# Fitting a nanobody to a PE domain-containing protein

The starting design is a nanobody (VHH) of 126 residues that has no reliably predicted way of sitting on its target, a PE domain-containing protein from Nocardioides.

Target sequence: MSGEVRVDPPSLRRLATELDDVITLLAAAQQSISDSDTQADAFSPSGQPLAYAFLGAIEYAGNDAYEQAAQVASIQRRLNRTADQWEEAEEASTVRVIR

Starting nanobody: DVQLVESGGGLVQAGGSLRVSCAASGRTYYLQTMGWFRQAPGKEREFVAAILLSDGSTYYADSVKGRFTISRDSAKNTVYLQMNSLKPEDTAVYYCAATESGSVAFIDRPLLYAYWGQGTQVTVSS

Predicted complex (target, then binder):
């Protein structure tokens, strides 16, 4: 880890790429949630209402991980667009000067 | 902006083959994944296939494995879906999709894809 952090177009694009690791971690979290899934028939007859509540909570947690991954992908998109906008502003200034 | 334009759809007999293509234009440098989804009338959009543009790795829905092949050209701006051994249940509008994410974790989920084409109709008659 360097002792200096720079914010410039290449570093923004590198951060966007590194966010793929966050999406991968969210998938691992979703898998851990799915692995804890319990079949309704693993409960006694008197425990069936609890089984349905537990399965519902598991489904909700899995959907939350997926939605967070989509938000991370949106951040990746914004980082790349910001890098583009920075480069376009620099290019426009250079073209004006060269004329 | 990224724009995706599909082409190559049409009517084909069961057992036949069809190739659809998707041309990407605009700021395509940042695209990391391109893929195909399909939607039949009255059904939800279903993942078909995807390709990672960095290394060419491919991913398929179980329903199309062995029959469909996704590929790209050397410029990485166009992807193709070769559909062989077509069945009537393959009838759908086929959508090209793309994203700046290179993670495979949710590659089959539509919400991860930021860019979508208009779709091309594929009809398989019995």
């Amino acid at each position: 880890m360097s002792g200096e952090v720079r914010v410039d177009p290449p570093s923004l694009r590198r951060l966007a790429t590194e966010l793929d690791d966050v999406i991968t971690l969210l998938a691992a979290a979703q898998q851990s949630i799915s692995d804890s899934d319990t079949q309704a028939d693993a409960f006694s007859p008197s425990g069936q209402p609890l089984a349905y509540a537990f399965l519902g909570a598991i489904e909700y947690a899995g959907n939350d991980a997926y939605e967070q991954a989509a938000q991370v992908a949106s951040i990746q998109r914004r980082l790349n667009r910001t890098a583009d906008q920075w480069e376009e502003a620099e290019e426009a200034s250079t073209v004006r000067v060269i004329r | 902006d990224v724009q995706l334009v599909e082409s190559g759809g049409g009517l084909v007999q069961a057992g036949g083959s069809l190739r659809v293509s998707c041309a990407a234009s605009g700021r395509t440098y940042y695209l990391q994944t391109m893929g195909w989804f399909r939607q039949a009338p009255g059904k939800e959009r279903e993942f078909v296939a995807a390709i990672l543009l960095s290394d060419g790795s491919t991913y398929y829905a179980d329903s199309v494995k062995g029959r469909f092949t996704i590929s790209r050209d050397s410029a990485k701006n166009t992807v193709y879906l070769q559909m062989n051994s077509l069945k009537p249940e393959d009838t759908a509008v086929y959508y090209c999709a793309a994203t700046e994410s290179g993670s495979v974790a949710f590659i089959d989920r539509p919400l991860l894809y930021a860019y979508w084409g208009q779709g091309t109709q594929v009809t398989v008659s019995s």

All structures here are computed, and each effect on binding is a judgment drawn from a model's assessment of the interface, not a measurement. Each variant is built on the best design so far and compared with it. Residues are numbered sequentially along each chain, without an antibody numbering scheme.

## The CDR3 and CDR1 loops

The first variant, G102D/F106Y in CDR3, is predicted to be deleterious. It replaces a flexible glycine with a negatively charged residue and adds a hydroxyl to an aromatic ring. The nanobody's placement is uncertain both before and after, so contacts cannot explain the result, and neither mutation can be blamed alone.

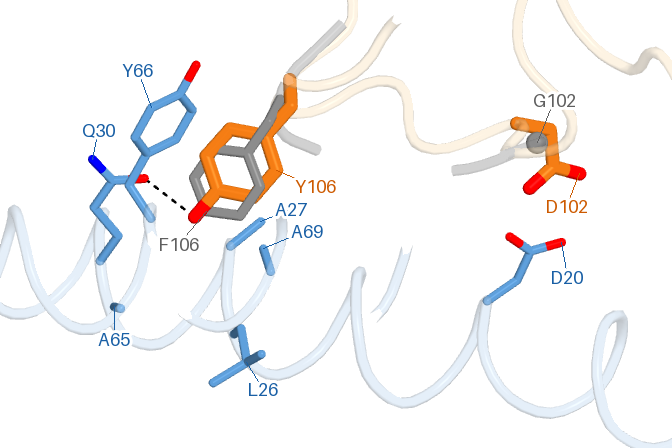
G102D/F106Y, with old side chains in gray, new ones in orange, and target residues, including Asp20, Leu26, Gln30 and Tyr66, in blue. These views use one predicted model apiece and draw its polar contacts as dashes; the description keeps to bonds found in a majority of the models.

P110K, farther along CDR3, is predicted to be neutral. The lysine that replaces the rigid proline only grazes the target's Tyr66, which suggests that it has little to add. The starting design remains the best design so far.

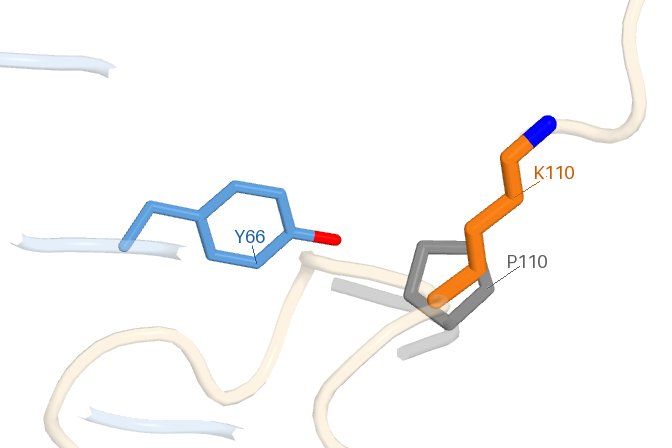
P110K with the target's Tyr66.

In CDR1, Y30S is expected to enhance affinity. The previously unsettled nanobody now takes a defined position, with its Ser30 against Asn80 on a target helix. One plausible reading is that tyrosine is too bulky here, while a small polar side chain lets the loop approach the polar asparagine. Y30S is carried forward.

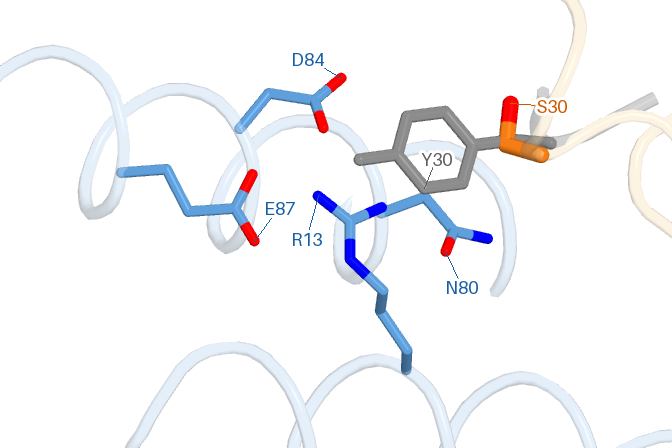
Y30S with target residues Arg13, Asn80, Asp84 and Glu87.

## CDR3 beside the target's Asp20 and Thr24

S103N is expected to reduce affinity. The binder's Ser103 rests against the target's Asp20 and Ile23 and hydrogen-bonds to Thr24, whereas asparagine keeps only the Ile23 contact. Nearby, binder Ser101 gains a hydrogen bond to target Asp20, but binder Ala105 loses touch with Ile23. Hydrogen bonds depend on distance and angle, so the longer amide probably cannot stand in for serine's hydroxyl. Serine stays.

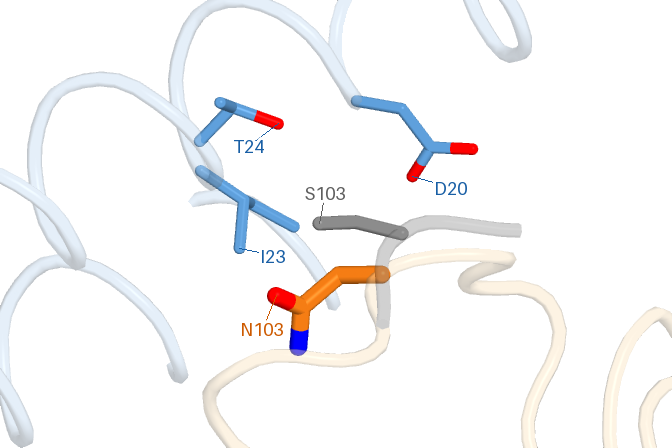
S103N with target residues Asp20, Ile23 and Thr24.

At the neighboring position, G102K is predicted to be deleterious. The binder's Gly102 hydrogen-bonds through its backbone to the target's Asp20. A lysine near an aspartate might seem a natural charge pair, yet with it the complex no longer has a dependable arrangement. The loop may need glycine's small size or flexibility to present its backbone, and the mutation is dropped.

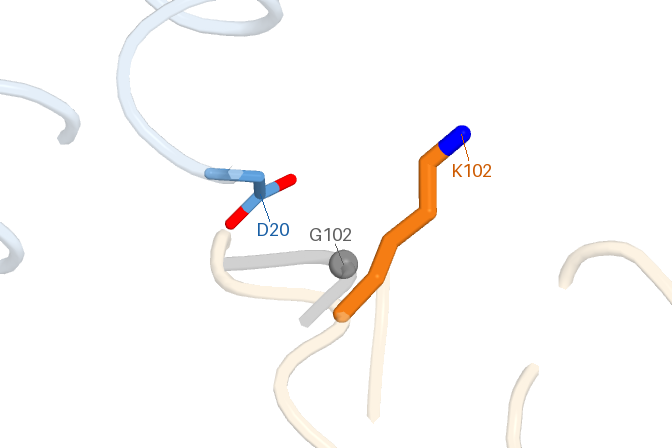
G102K with the target's Asp20.

## CDR3 along the target's Ala69 to Arg81

The CDR3 pair L112Y/Y115R is expected to reduce affinity. Binder Leu112 lies against the target's Ala69 and Ala70, while tyrosine meets Ile23 and Ala73 instead. Binder Tyr115 leans on the target's Arg77, and its replacement puts a positive charge close to both Arg77 and Arg81. Elsewhere, binder Glu100 gains a hydrogen bond to target Asn80, and binder Ala105 parts from Ile23. Charge repulsion and disturbed packing are both plausible causes, but this variant cannot separate them. Neither mutation is kept.

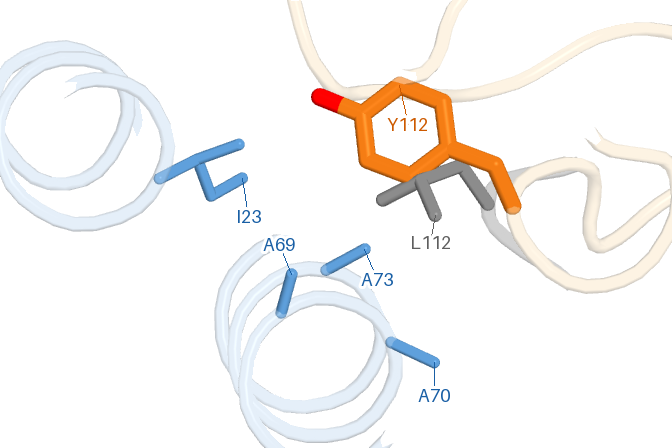
L112Y with target residues Ile23, Ala69, Ala70 and Ala73.

E100D, near the start of CDR3, is predicted to be beneficial. The binder's Glu100 contacts the target's Arg77, and aspartate keeps that contact while adding a hydrogen bond to target Asn80. The negative charge is unchanged, so the gain probably comes from geometry: a side chain one carbon shorter seems to place the carboxylate better. E100D joins Y30S in the best design so far.

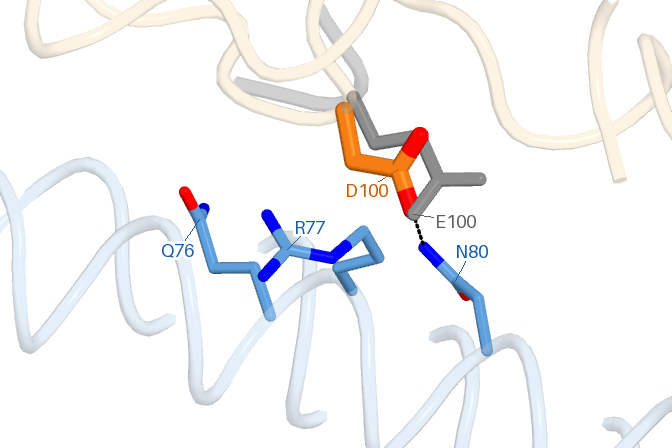
E100D with target residues Gln76, Arg77 and Asn80.

## Around the target's Ile23

S103I is predicted to be strongly deleterious. Isoleucine still touches the target's Asp20 and Ile23, but it loses the hydrogen bond to Thr24 and the backbone hydrogen bond to Asp20 that binder Ser103 makes in the current design. Binder Ala105 also leaves Ile23, and a new hydrogen bond from binder Ser101 to target Gln76 does not compensate. A branched hydrocarbon has no hydroxyl to offer and may also crowd the loop. The variant is set aside.

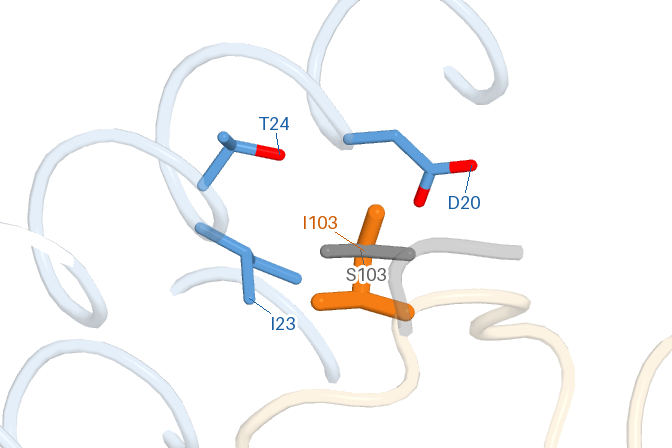
S103I with target residues Asp20, Ile23 and Thr24.

The combination S103A/L112Y is expected to reduce affinity. Alanine preserves the contacts with the target's Asp20 and Ile23, including the backbone hydrogen bond, but cannot bond to Thr24. At binder position 112, tyrosine trades the target's Tyr66, Ala69 and Ala70 for Ile23 and Ala73. Binder Ser101 again bonds to target Gln76, and binder Ala105 again loses Ile23. Either mutation could be responsible, and neither is retained.

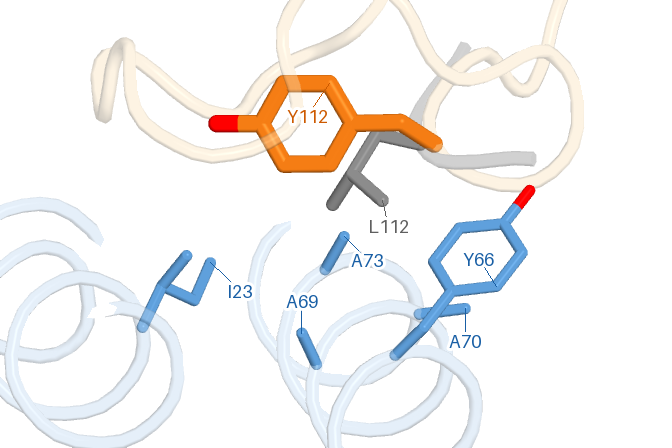
L112Y with target residues Ile23, Tyr66, Ala69, Ala70 and Ala73.

## Contacts at the target's Tyr66 and Asn80

For R109K in CDR3, the predicted effect is neutral. Arginine and lysine both lie against the target's Tyr66, so a long, positively charged side chain of either kind appears to serve. The binder keeps Arg109.

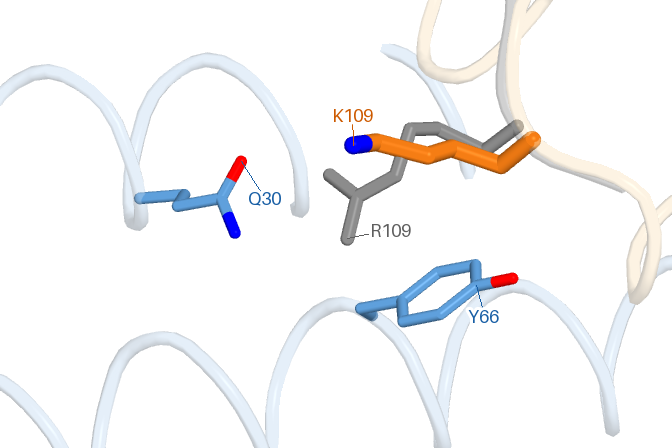
R109K with target residues Gln30 and Tyr66.

Back in CDR1, S30F is predicted to be deleterious. Phenylalanine touches the target's Asn80 just as serine does, so the contacts alone do not explain the difference. However, serine has now fared better than both tyrosine and phenylalanine, which suggests that a large ring fits poorly at this position. The binder's Ser30 stays.

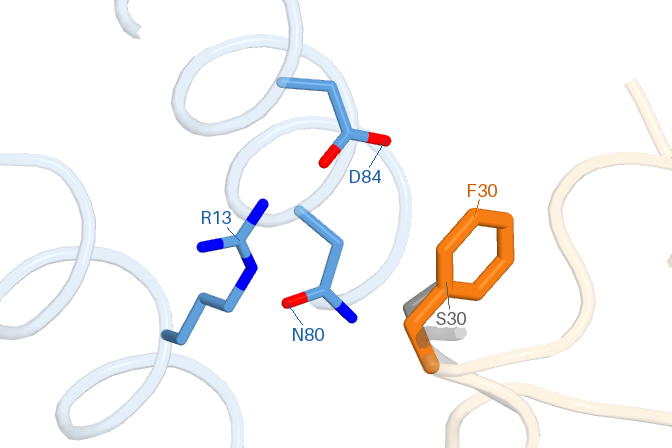
S30F with target residues Arg13, Asn80 and Asp84.

P110V is expected to leave affinity about the same. Valine, like proline, only brushes the target's Tyr66. Together with the earlier lysine variant, this points to a CDR3 position at the margin of the interface, where the side chain matters little. Proline is retained.

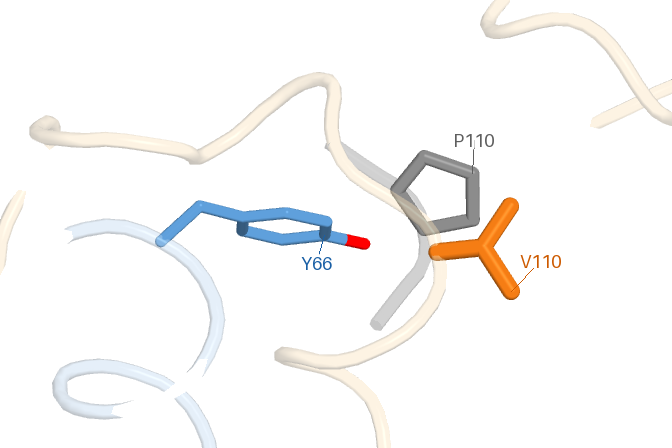
P110V with the target's Tyr66.

## CDR3 across the target's helices

G102S is expected to reduce affinity. Serine keeps glycine's backbone hydrogen bond to the target's Asp20 and adds a side-chain bond to it, while binder Ser101 gains hydrogen bonds to target Asp20 and Gln76. Meanwhile, binder Ala105 loses target Ile23 and binder Leu112 loses target Ala69. Even a small side chain here may shift the loop enough to spoil its nonpolar fit. Extra hydrogen bonds need not repay that cost, since polar groups must give up bonds with water to form them. Glycine stays.

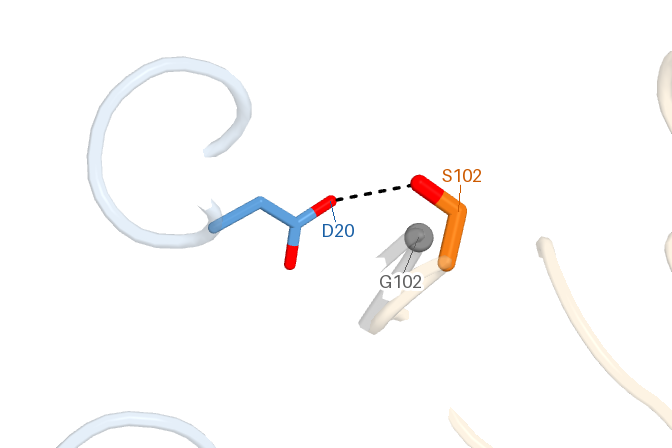
G102S with the target's Asp20.

S101V/L111G is predicted to be beneficial. Binder Ser101 only skims the target's Asp20, Ile23, Ala73 and Gln76, whereas valine settles against Ile23 and Ala73 and makes a backbone hydrogen bond to Gln76. At binder position 111, glycine gives up leucine's packing against the target's Tyr66 and Ala70 but preserves the backbone hydrogen bond to Tyr66. Binder Asp100 also loses contact with target Arg77.

Valine plausibly suits the nonpolar patch better than serine, and glycine may let the loop relax, but neither is tested alone. Both are carried forward with Y30S and E100D.

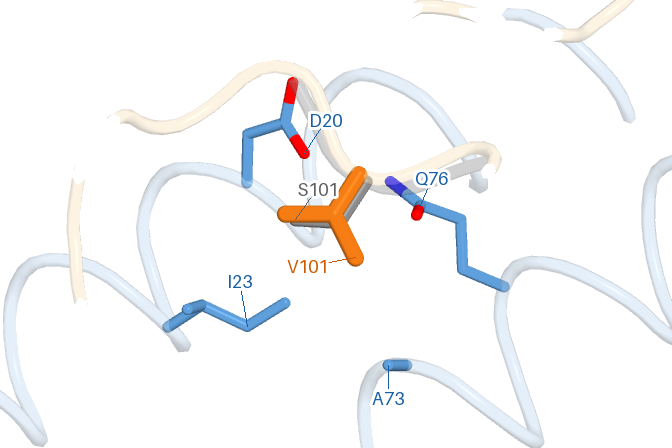
S101V with target residues Asp20, Ile23, Ala73 and Gln76.

With L112M, little change in affinity is expected. Methionine maintains leucine's contacts with the target's Tyr66, Ala69 and Ala70 and also reaches Ile23, while binder Ser30 gains a hydrogen bond to target Arg81. These additions bring no clear benefit. Unlike the tyrosine tried earlier, this flexible hydrophobic chain still covers the alanines, which may be why it is tolerated. Leucine remains in place.

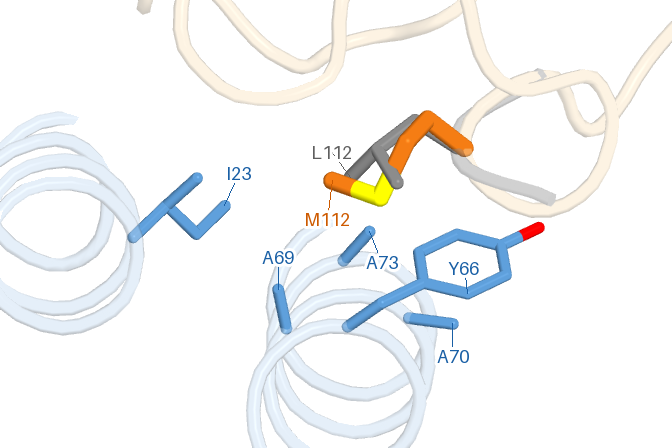
L112M with target residues Ile23, Tyr66, Ala69, Ala70 and Ala73.

The variant S103N/F106L is expected to reduce affinity sharply. Beforehand, binder Ser103 touches the target's Asp20 and hydrogen-bonds to Thr24, while binder Phe106 spans the target's Leu26, Ala27, Gln30, Tyr66 and Ala69. Afterward, the nanobody cannot be placed with any certainty. S103N alone is already unfavorable in an earlier design, and losing the broad aromatic ring may compound the harm, although the share due to F106L is unknown. Both mutations are discarded.

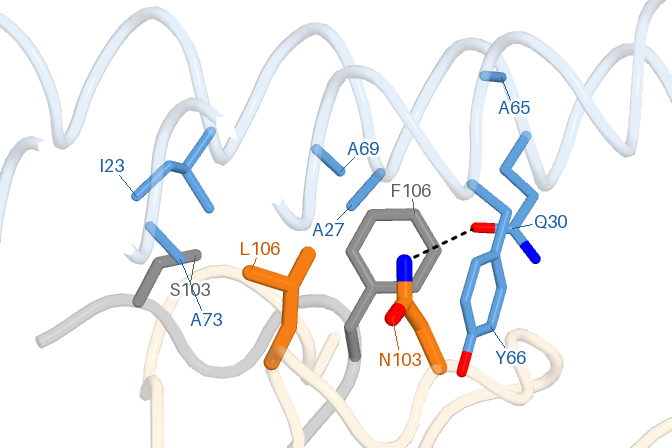
S103N/F106L with target residues including Ile23, Ala27, Gln30, Tyr66 and Ala69.

## CDR1 beside the target's Arg13

Y29S is predicted to be neutral. The binder's Tyr29 rests on the target's Arg13, while serine makes no lasting contact with the target. In CDR3, binder Phe106 exchanges its contact with target Gln30 for Ala65. An aromatic ring against an arginine can be favorable, but this pairing appears dispensable. The mutation is not adopted.

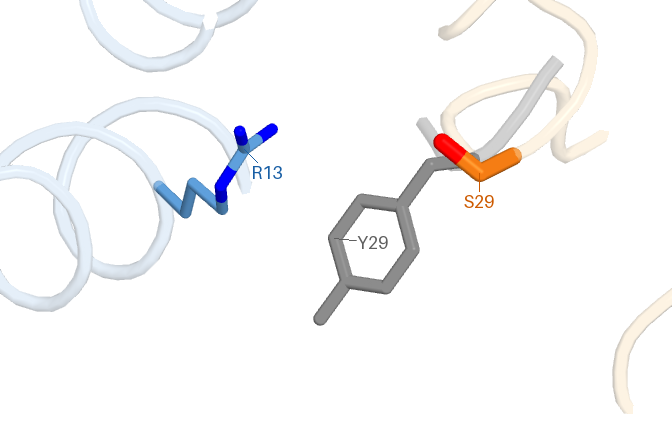
Y29S with the target's Arg13.

## The whole interface

The best design overall carries Y30S/E100D/S101V/L111G. It is predicted to be a large improvement on the starting nanobody, with moderate confidence in the modelled interface.

Final nanobody: DVQLVESGGGLVQAGGSLRVSCAASGRTYSLQTMGWFRQAPGKEREFVAAILLSDGSTYYADSVKGRFTISRDSAKNTVYLQMNSLKPEDTAVYYCAATDVGSVAFIDRPGLYAYWGQGTQVTVSS

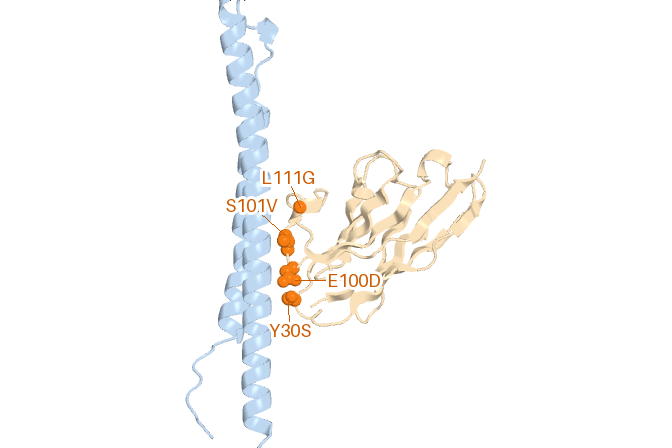
The whole final complex, with the target in pale blue, the binder in pale orange and the side chains that differ from the start as orange spheres.

The predictions favor a binder whose CDR3 lies across the target's helices and covers the largely nonpolar surface of Ile23, Leu26, Ala27, Tyr66, Ala69, Ala70 and Ala73. On the binder, that means compact hydrophobic residues at 101 and 105, phenylalanine at 106, and leucine or methionine at 112. Valine at 101 is favored together with glycine at 111, whose backbone bonds to the target's Tyr66.

Around this core, short residues are preferred. The binder's Gly102 offers its backbone to target Asp20, its Ser103 offers a hydroxyl to target Thr24, and its Asp100 and Ser30 both meet target Asn80. Binder Ala114 and Tyr115 rest against target Arg77, and binder Arg27 forms a salt bridge with target Glu88, though no variant isolates their value. Binder positions 29, 109 and 110 tolerate the substitutions tried without improving.

The predictions argue against an aromatic ring at binder position 30 and against replacing Gly102 or Ser103. On the weaker evidence of paired mutations, they also discourage changing Phe106, placing tyrosine at 112, or putting a positive charge at 115 near the target's arginines. Several unfavorable variants gain hydrogen bonds while separating binder Ala105 from target Ile23, so preserving the close nonpolar fit appears to matter more to predicted affinity than adding polar contacts.